Interviewer: The target is riboflavin kinase from Methanocaldococcus jannaschii: MIIEGEVVSGLGEGRYFLSLPPYKEIFKKILGFEPYEGTLNLKLDREFDINKFKYIETEDFEFNGKRFFGVKVLPIKILIGNKKIDGAIVVPKKTYHSSEIIEIIAPMKLREQFNLKDGDVIKILIKGDKDE

The starting nanobody, numbered sequentially along its chain, is: QVQLVETGGGLVQPGGSLRLSCTASGFTFSDYAMRWVRQAPGKGLEWLSGIFADGDITTYADSVKGRFTISRDNAKNTLYLQMNSLQPDDTAVYFCAATKPYGLFDIAPGDPRVYWGQGTQVTVSS

Designer: All structures and binding changes here are computed predictions, not observations.

Interviewer: Does P101D+P109I make a better binder?

Designer: Yes, in the prediction, and it becomes the parent sequence. In the binder's CDR3 loop, Pro109 rests on target Leu11, whereas Ile109 meets Ser9 and Gly10. It also bonds backbone to backbone with Ser9, plausibly using the amide hydrogen proline lacks. Binder residue 101 only grazes the target either way.

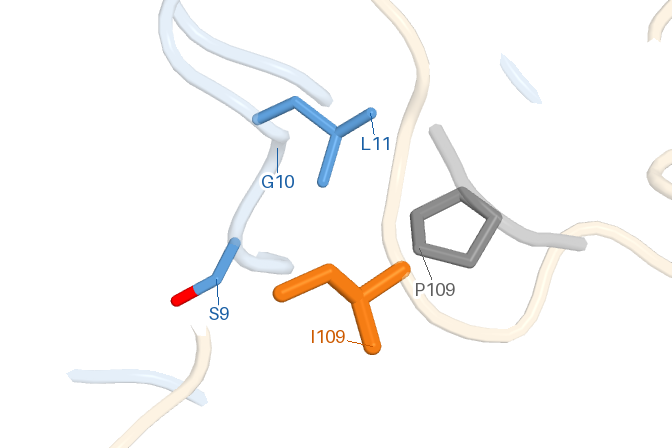
P109I, old side chain gray and new orange, beside target Ser9, Gly10 and Leu11 in blue. The close-ups each come from a single predicted structure, whose polar contacts are dashed; the discussion ignores those that don't recur across predictions.

Interviewer: What's the effect of F52I+T59F?

Designer: Neutral, as modelled. In CDR2, residue 52 trades target Phe17 for Phe69, while Phe59 keeps target Tyr16 and adds Phe17 and Phe68. Binder Ile57 loses contacts, perhaps offsetting this.

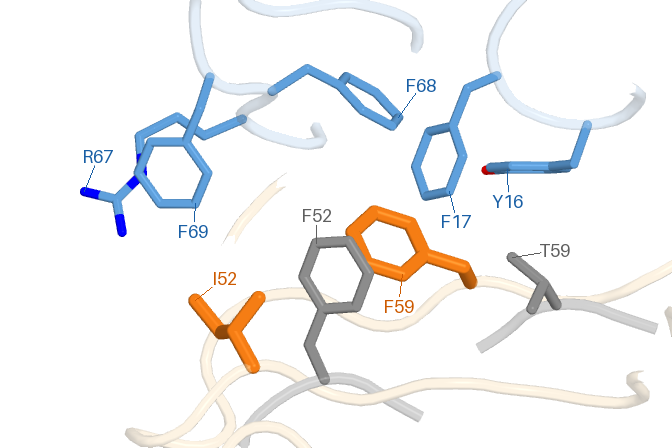
F52I+T59F near target Tyr16, Phe17, Phe68 and Phe69.

Interviewer: Is K100N+G103L+D106V+I107Y predicted to improve on the parent sequence?

Designer: No, a large step backward, with no reliable placement. The parent's Asp106 hydrogen-bonds to the backbone of target Leu11, Gly12 and Glu13. Valine's side chain cannot, though any of these CDR3 swaps could contribute.

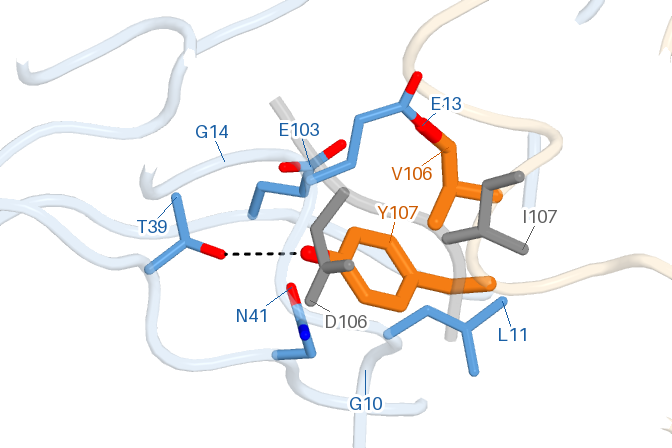
D106V+I107Y near target Leu11, Glu13 and Asn41.

Interviewer: What happens to binding with Y102F+I107V?

Designer: It likely stays put. Phe102 reaches target Thr95, where tyrosine has no stable partner. Val107 preserves isoleucine's packing and backbone bond with target Leu11.

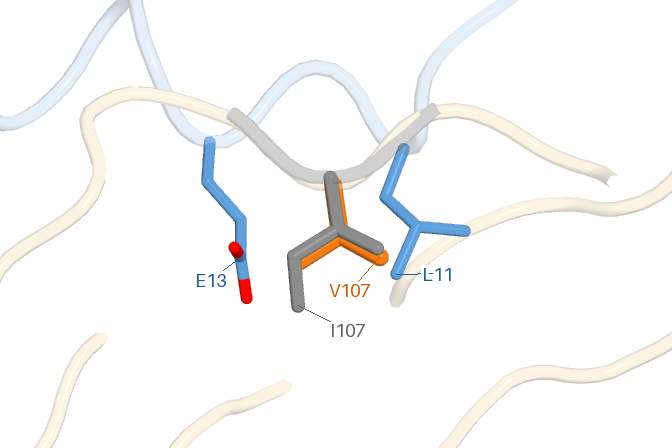
I107V beside target Leu11 and Glu13.

Interviewer: Does D101H+L104V improve the binder?

Designer: No, it's predicted to be about the same. Residue 101 goes from glancing contacts to lying against target Phe17. The shorter Val104 keeps target Pro92 and exchanges Val71 for Tyr96.

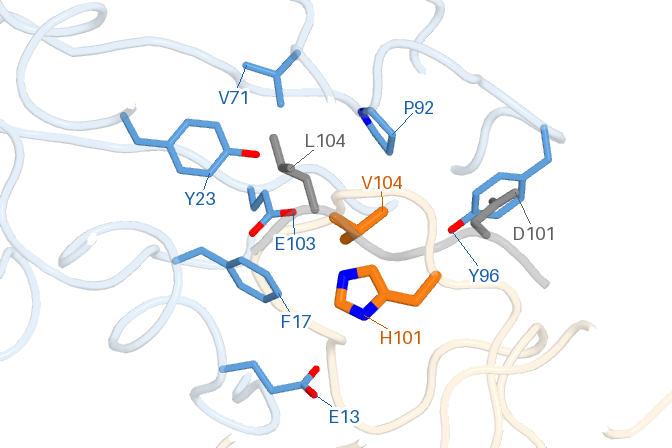
D101H+L104V near target Phe17, Val71, Pro92 and Tyr96.

Interviewer: What's the effect of D106Q+I107M?

Designer: Strongly negative in the prediction, with no convincing complex. Glutamine is longer than aspartate and uncharged, so it may not fit the target's Leu11–Glu13 backbone. Methionine could also disturb packing against Leu11.

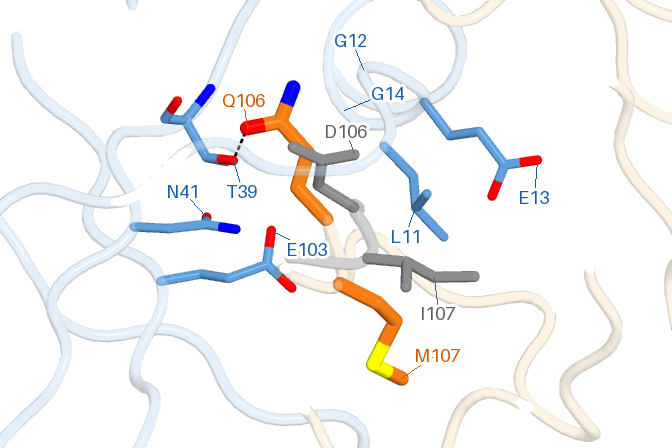
D106Q+I107M near target Leu11, Gly12 and Glu13.

Interviewer: Is D106N+I109P a predicted improvement?

Designer: No, a step backward. Asn106 still bonds to the target's Leu11–Glu13 backbone but lacks the charge, and Pro109 forfeits the bond to target Ser9. Either loss could matter.

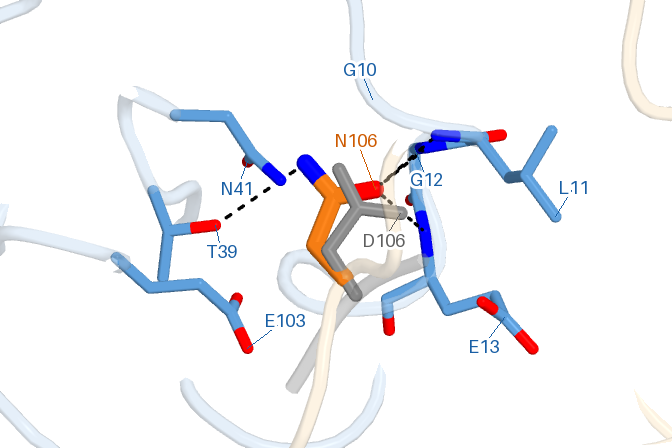
D106N beside target Leu11, Gly12, Glu13 and Thr39.

Interviewer: What happens to binding with L104F+D106S?

Designer: It's expected to fall, and the binder shifts. Phe104 reaches more hydrophobic surface than leucine, including target Phe17, Leu18 and Phe27. Ser106 bonds to target Thr39 and Glu103 but abandons the Leu11–Glu13 backbone, and extra packing apparently doesn't compensate.

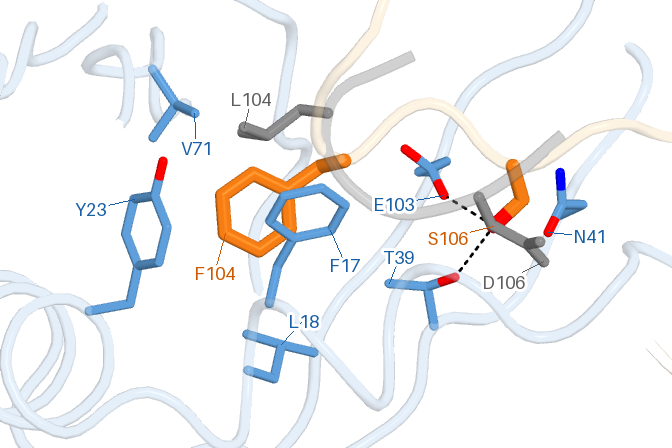
L104F+D106S among target Phe17, Leu18, Thr39 and Glu103.

Interviewer: Does T99S+Y102F+G103T+I107V make a better binder?

Designer: Yes, a far better one as computed, and the new parent sequence. Unlike tyrosine, Phe102 nestles among target Phe17, Lys66, Phe68, Phe69 and Lys94. Where glycine makes little contact, Thr103 lies along target Lys94–Tyr96, its backbone bonding to Thr95. Residue 99 stays unengaged, and Val107 holds target Leu11. Since Y102F+I107V alone is neutral, I suspect Thr103 reshapes CDR3, but T99S could contribute.

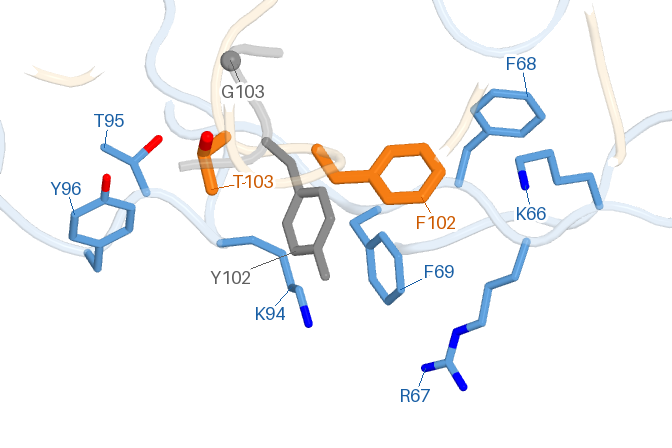
Y102F+G103T near target Phe68, Phe69, Lys94 and Thr95.

Interviewer: What's the effect of D56R+K100W+F102D+D106Y?

Designer: Strongly negative as predicted, with no dependable structure. Arg56 reverses a charge paired with target Lys66, Asp102 replaces aromatic packing with charge, and Tyr106 is much bulkier than aspartate. Trp100 replaces a lysine touching target Tyr96. Their effects can't be separated.

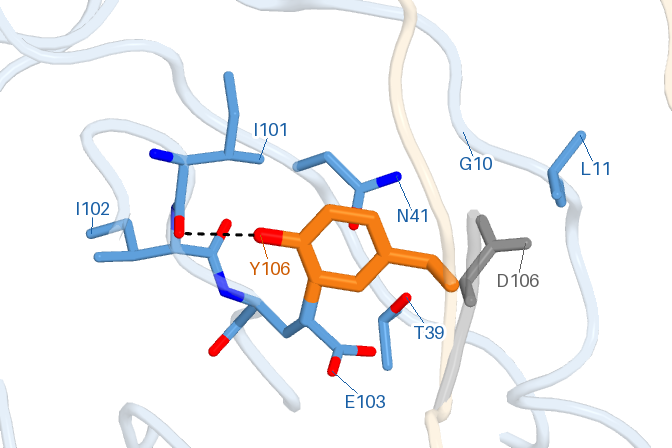
D106Y near target Gly10, Leu11 and Asn41.

Interviewer: Is D106N+V107I predicted to beat the parent sequence?

Designer: No, it falls far behind. Both positions keep their main contacts around target Leu11, so those don't explain it. With isoleucine and valine looking interchangeable earlier, I infer that Asp106's charge matters. Backbone amides can cradle a carboxylate, even with target Glu13 nearby.

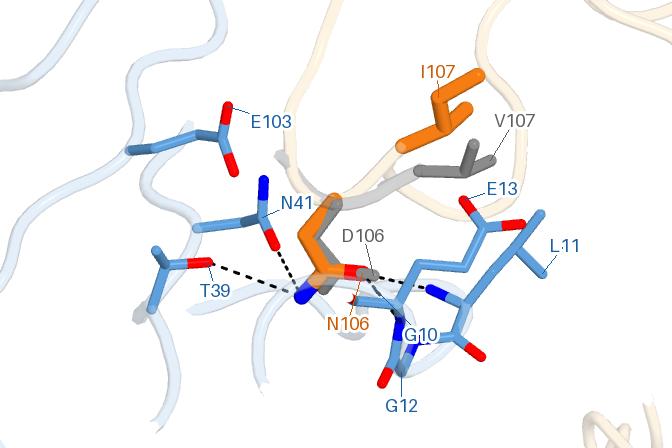
D106N+V107I beside target Leu11, Gly12 and Glu13.

Interviewer: What happens to binding with F52I+T103S+A108Y+R113W?

Designer: Predicted binding drops sharply. Ile52 keeps target Phe17 but loses Tyr16 and Lys66. Ser103 leaves target Lys94–Tyr96 for Phe17, Tyr23 and Phe68, suggesting a rearranged loop. Tyr108 trades target Asn41 for Val8, and Trp113 trades target Ser99 for His97.

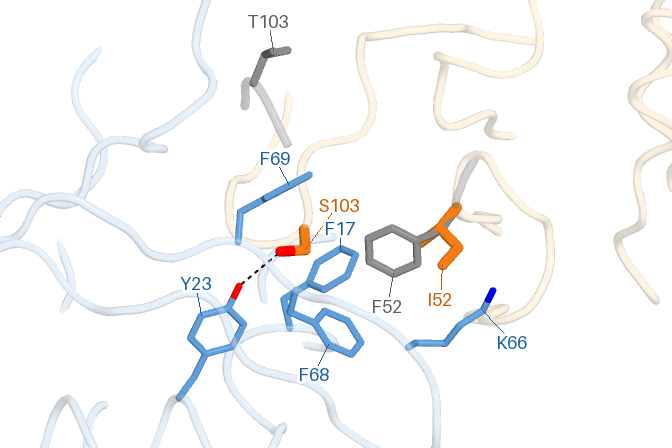
F52I+T103S near target Phe17, Tyr23 and Phe68, with the old binder laid onto the new pose.

Interviewer: Does R35Y+D111M improve the binder?

Designer: No, it's modelled as far worse, with no clear docking. Arg35 in CDR1 forms a salt bridge with target Glu13, which tyrosine cannot replace. That seems the likelier cause, although binder Asp111 also touches target Ile101.

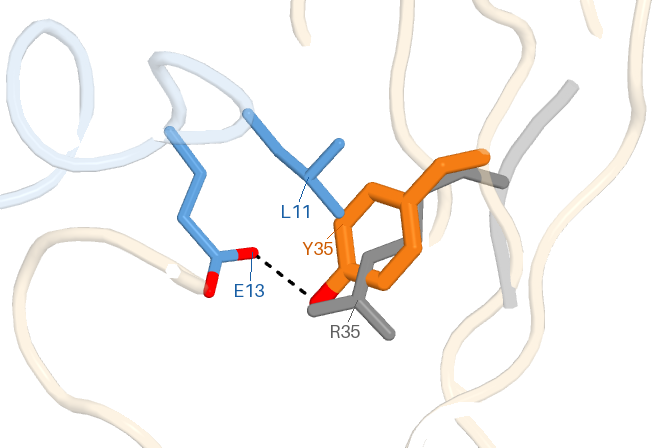
R35Y beside target Leu11 and Glu13.

Interviewer: What's the effect of K100M+F102Q?

Designer: Slightly positive in the prediction, so this becomes the parent sequence. Gln102 packs less widely than phenylalanine but keeps target Phe68 and Phe69, and its amide bonds to the Arg67 backbone. That may outweigh Met100 losing lysine's contact with target Tyr96.

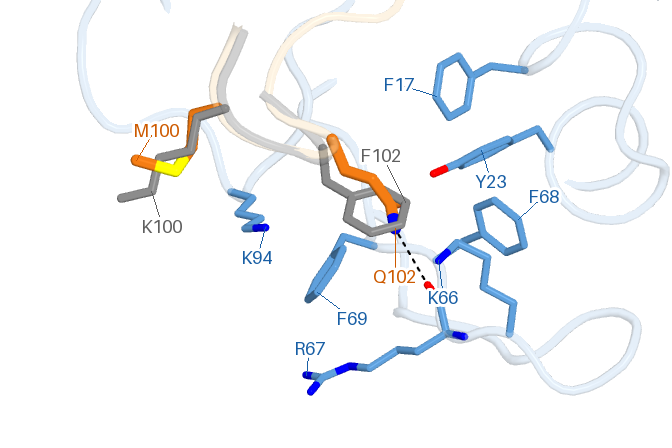
K100M+F102Q near target Arg67, Phe68 and Phe69.

Interviewer: Is F52R+F105I a predicted improvement?

Designer: No, a large step backward. Binder Phe105 fills a mostly hydrophobic pocket, and the smaller isoleucine loses target Phe17, Tyr23, Val71, Val90 and Pro92. Arg52 bonds to target Arg67's backbone but leaves Tyr16, Phe17 and Lys66. Binder Asp54 and Asp56 also lose their salt bridges to Lys66, so both swaps may hurt.

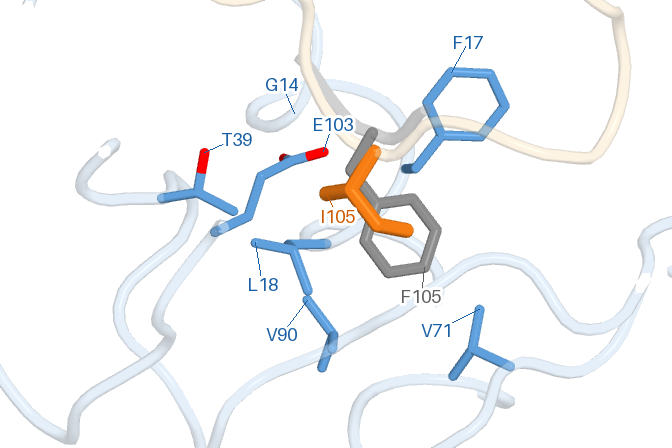
F105I among target Phe17, Leu18, Val71 and Val90.

Interviewer: What happens to binding with D101Y+T103N+V107I+I109P?

Designer: It's expected to fall steeply. Tyr101 trades target Lys94 for Pro92 and Thr95, while Asn103 leaves target Thr95 for the Phe69 and Gly70 backbone. Ile107 holds target Leu11, but Pro109 loses the bond to target Ser9. CDR3 may be losing support at both 103 and 109.

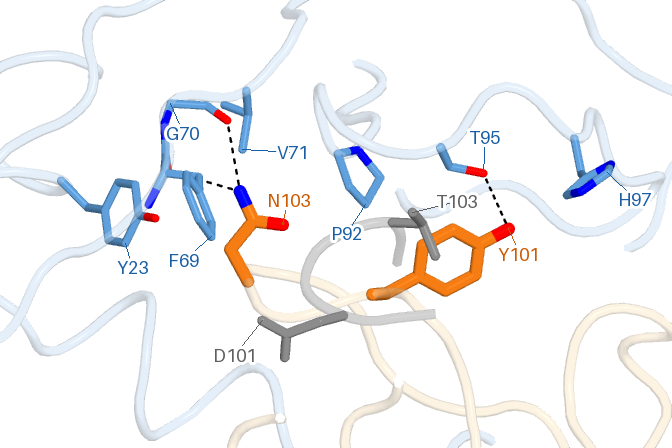
D101Y+T103N near target Phe69, Pro92 and Thr95, with the old binder laid onto the new pose.

Interviewer: Does Q102W+D106N+V107L+R113G make a better binder?

Designer: No, a far worse one as computed, with no trustworthy placement. It removes Asp106's charge and the side chains bonding to target Arg67, His97 and Ser99, and alters one against Leu11. No single cause is isolated.

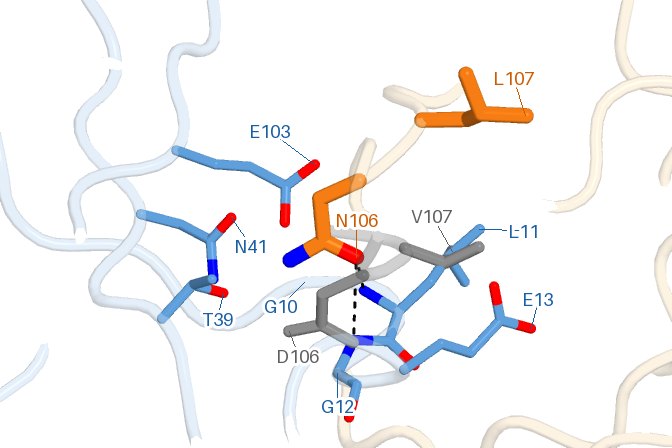
D106N+V107L near target Leu11, Gly12 and Glu13.

Interviewer: What's the effect of Q102W+T103P?

Designer: Strongly negative, as modelled. Trp102 adds target Phe17 and Tyr23 but loses the Arg67 bond. Pro103, lacking an amide hydrogen, moves from target Lys94 and Thr95 to Val71 and Pro92. Added packing again seems a poor substitute for hydrogen bonds.

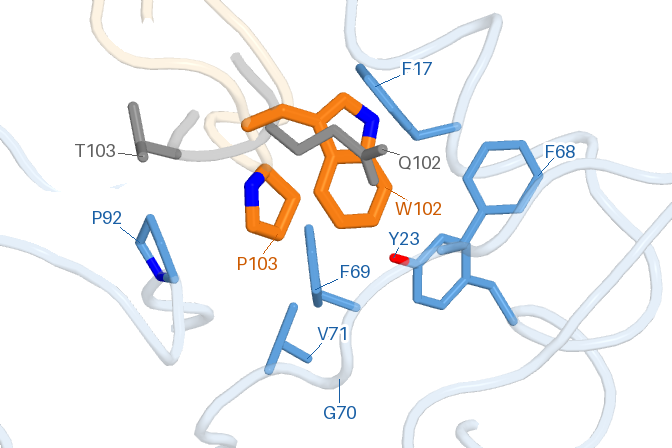
Q102W+T103P among target Phe17, Tyr23, Val71 and Pro92.

Interviewer: Which design comes out best?

Designer: The one carrying T99S+K100M+P101D+Y102Q+G103T+I107V+P109I, predicted to bind far better than the start, with a confidently modelled interface: QVQLVETGGGLVQPGGSLRLSCTASGFTFSDYAMRWVRQAPGKGLEWLSGIFADGDITTYADSVKGRFTISRDNAKNTLYLQMNSLQPDDTAVYFCAASMDQTLFDVAIGDPRVYWGQGTQVTVSS

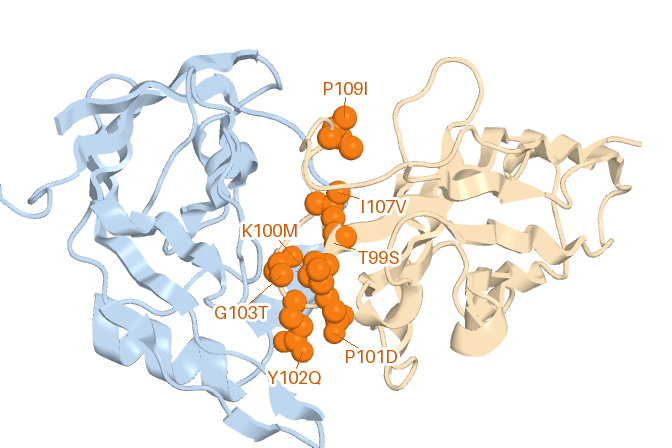
The whole complex, target pale blue and binder pale orange, with side chains that differ from the start as orange spheres.

Interviewer: What does this target want from a binder?

Designer: The predictions favor aspartate at binder position 106, against the target's Leu11–Glu13 backbone, and an aromatic Phe105 in the neighboring hydrophobic pocket. They favor valine or isoleucine at 107 against target Leu11, Ile109 pairing with target Ser9's backbone, and Thr103 beside target Thr95. Position 102 takes glutamine or phenylalanine against target Phe68 and Phe69.

Outside CDR3, they favor keeping the binder's aromatic Phe52 and its complementary charges: Arg35 for target Glu13, and Asp54 and Asp56 for target Lys66.

Avoid replacing Asp106, even with asparagine, putting proline at 103 or 109, or sacrificing hydrogen bonds for bulk. Every variant combines swaps, so these individual preferences remain inferences.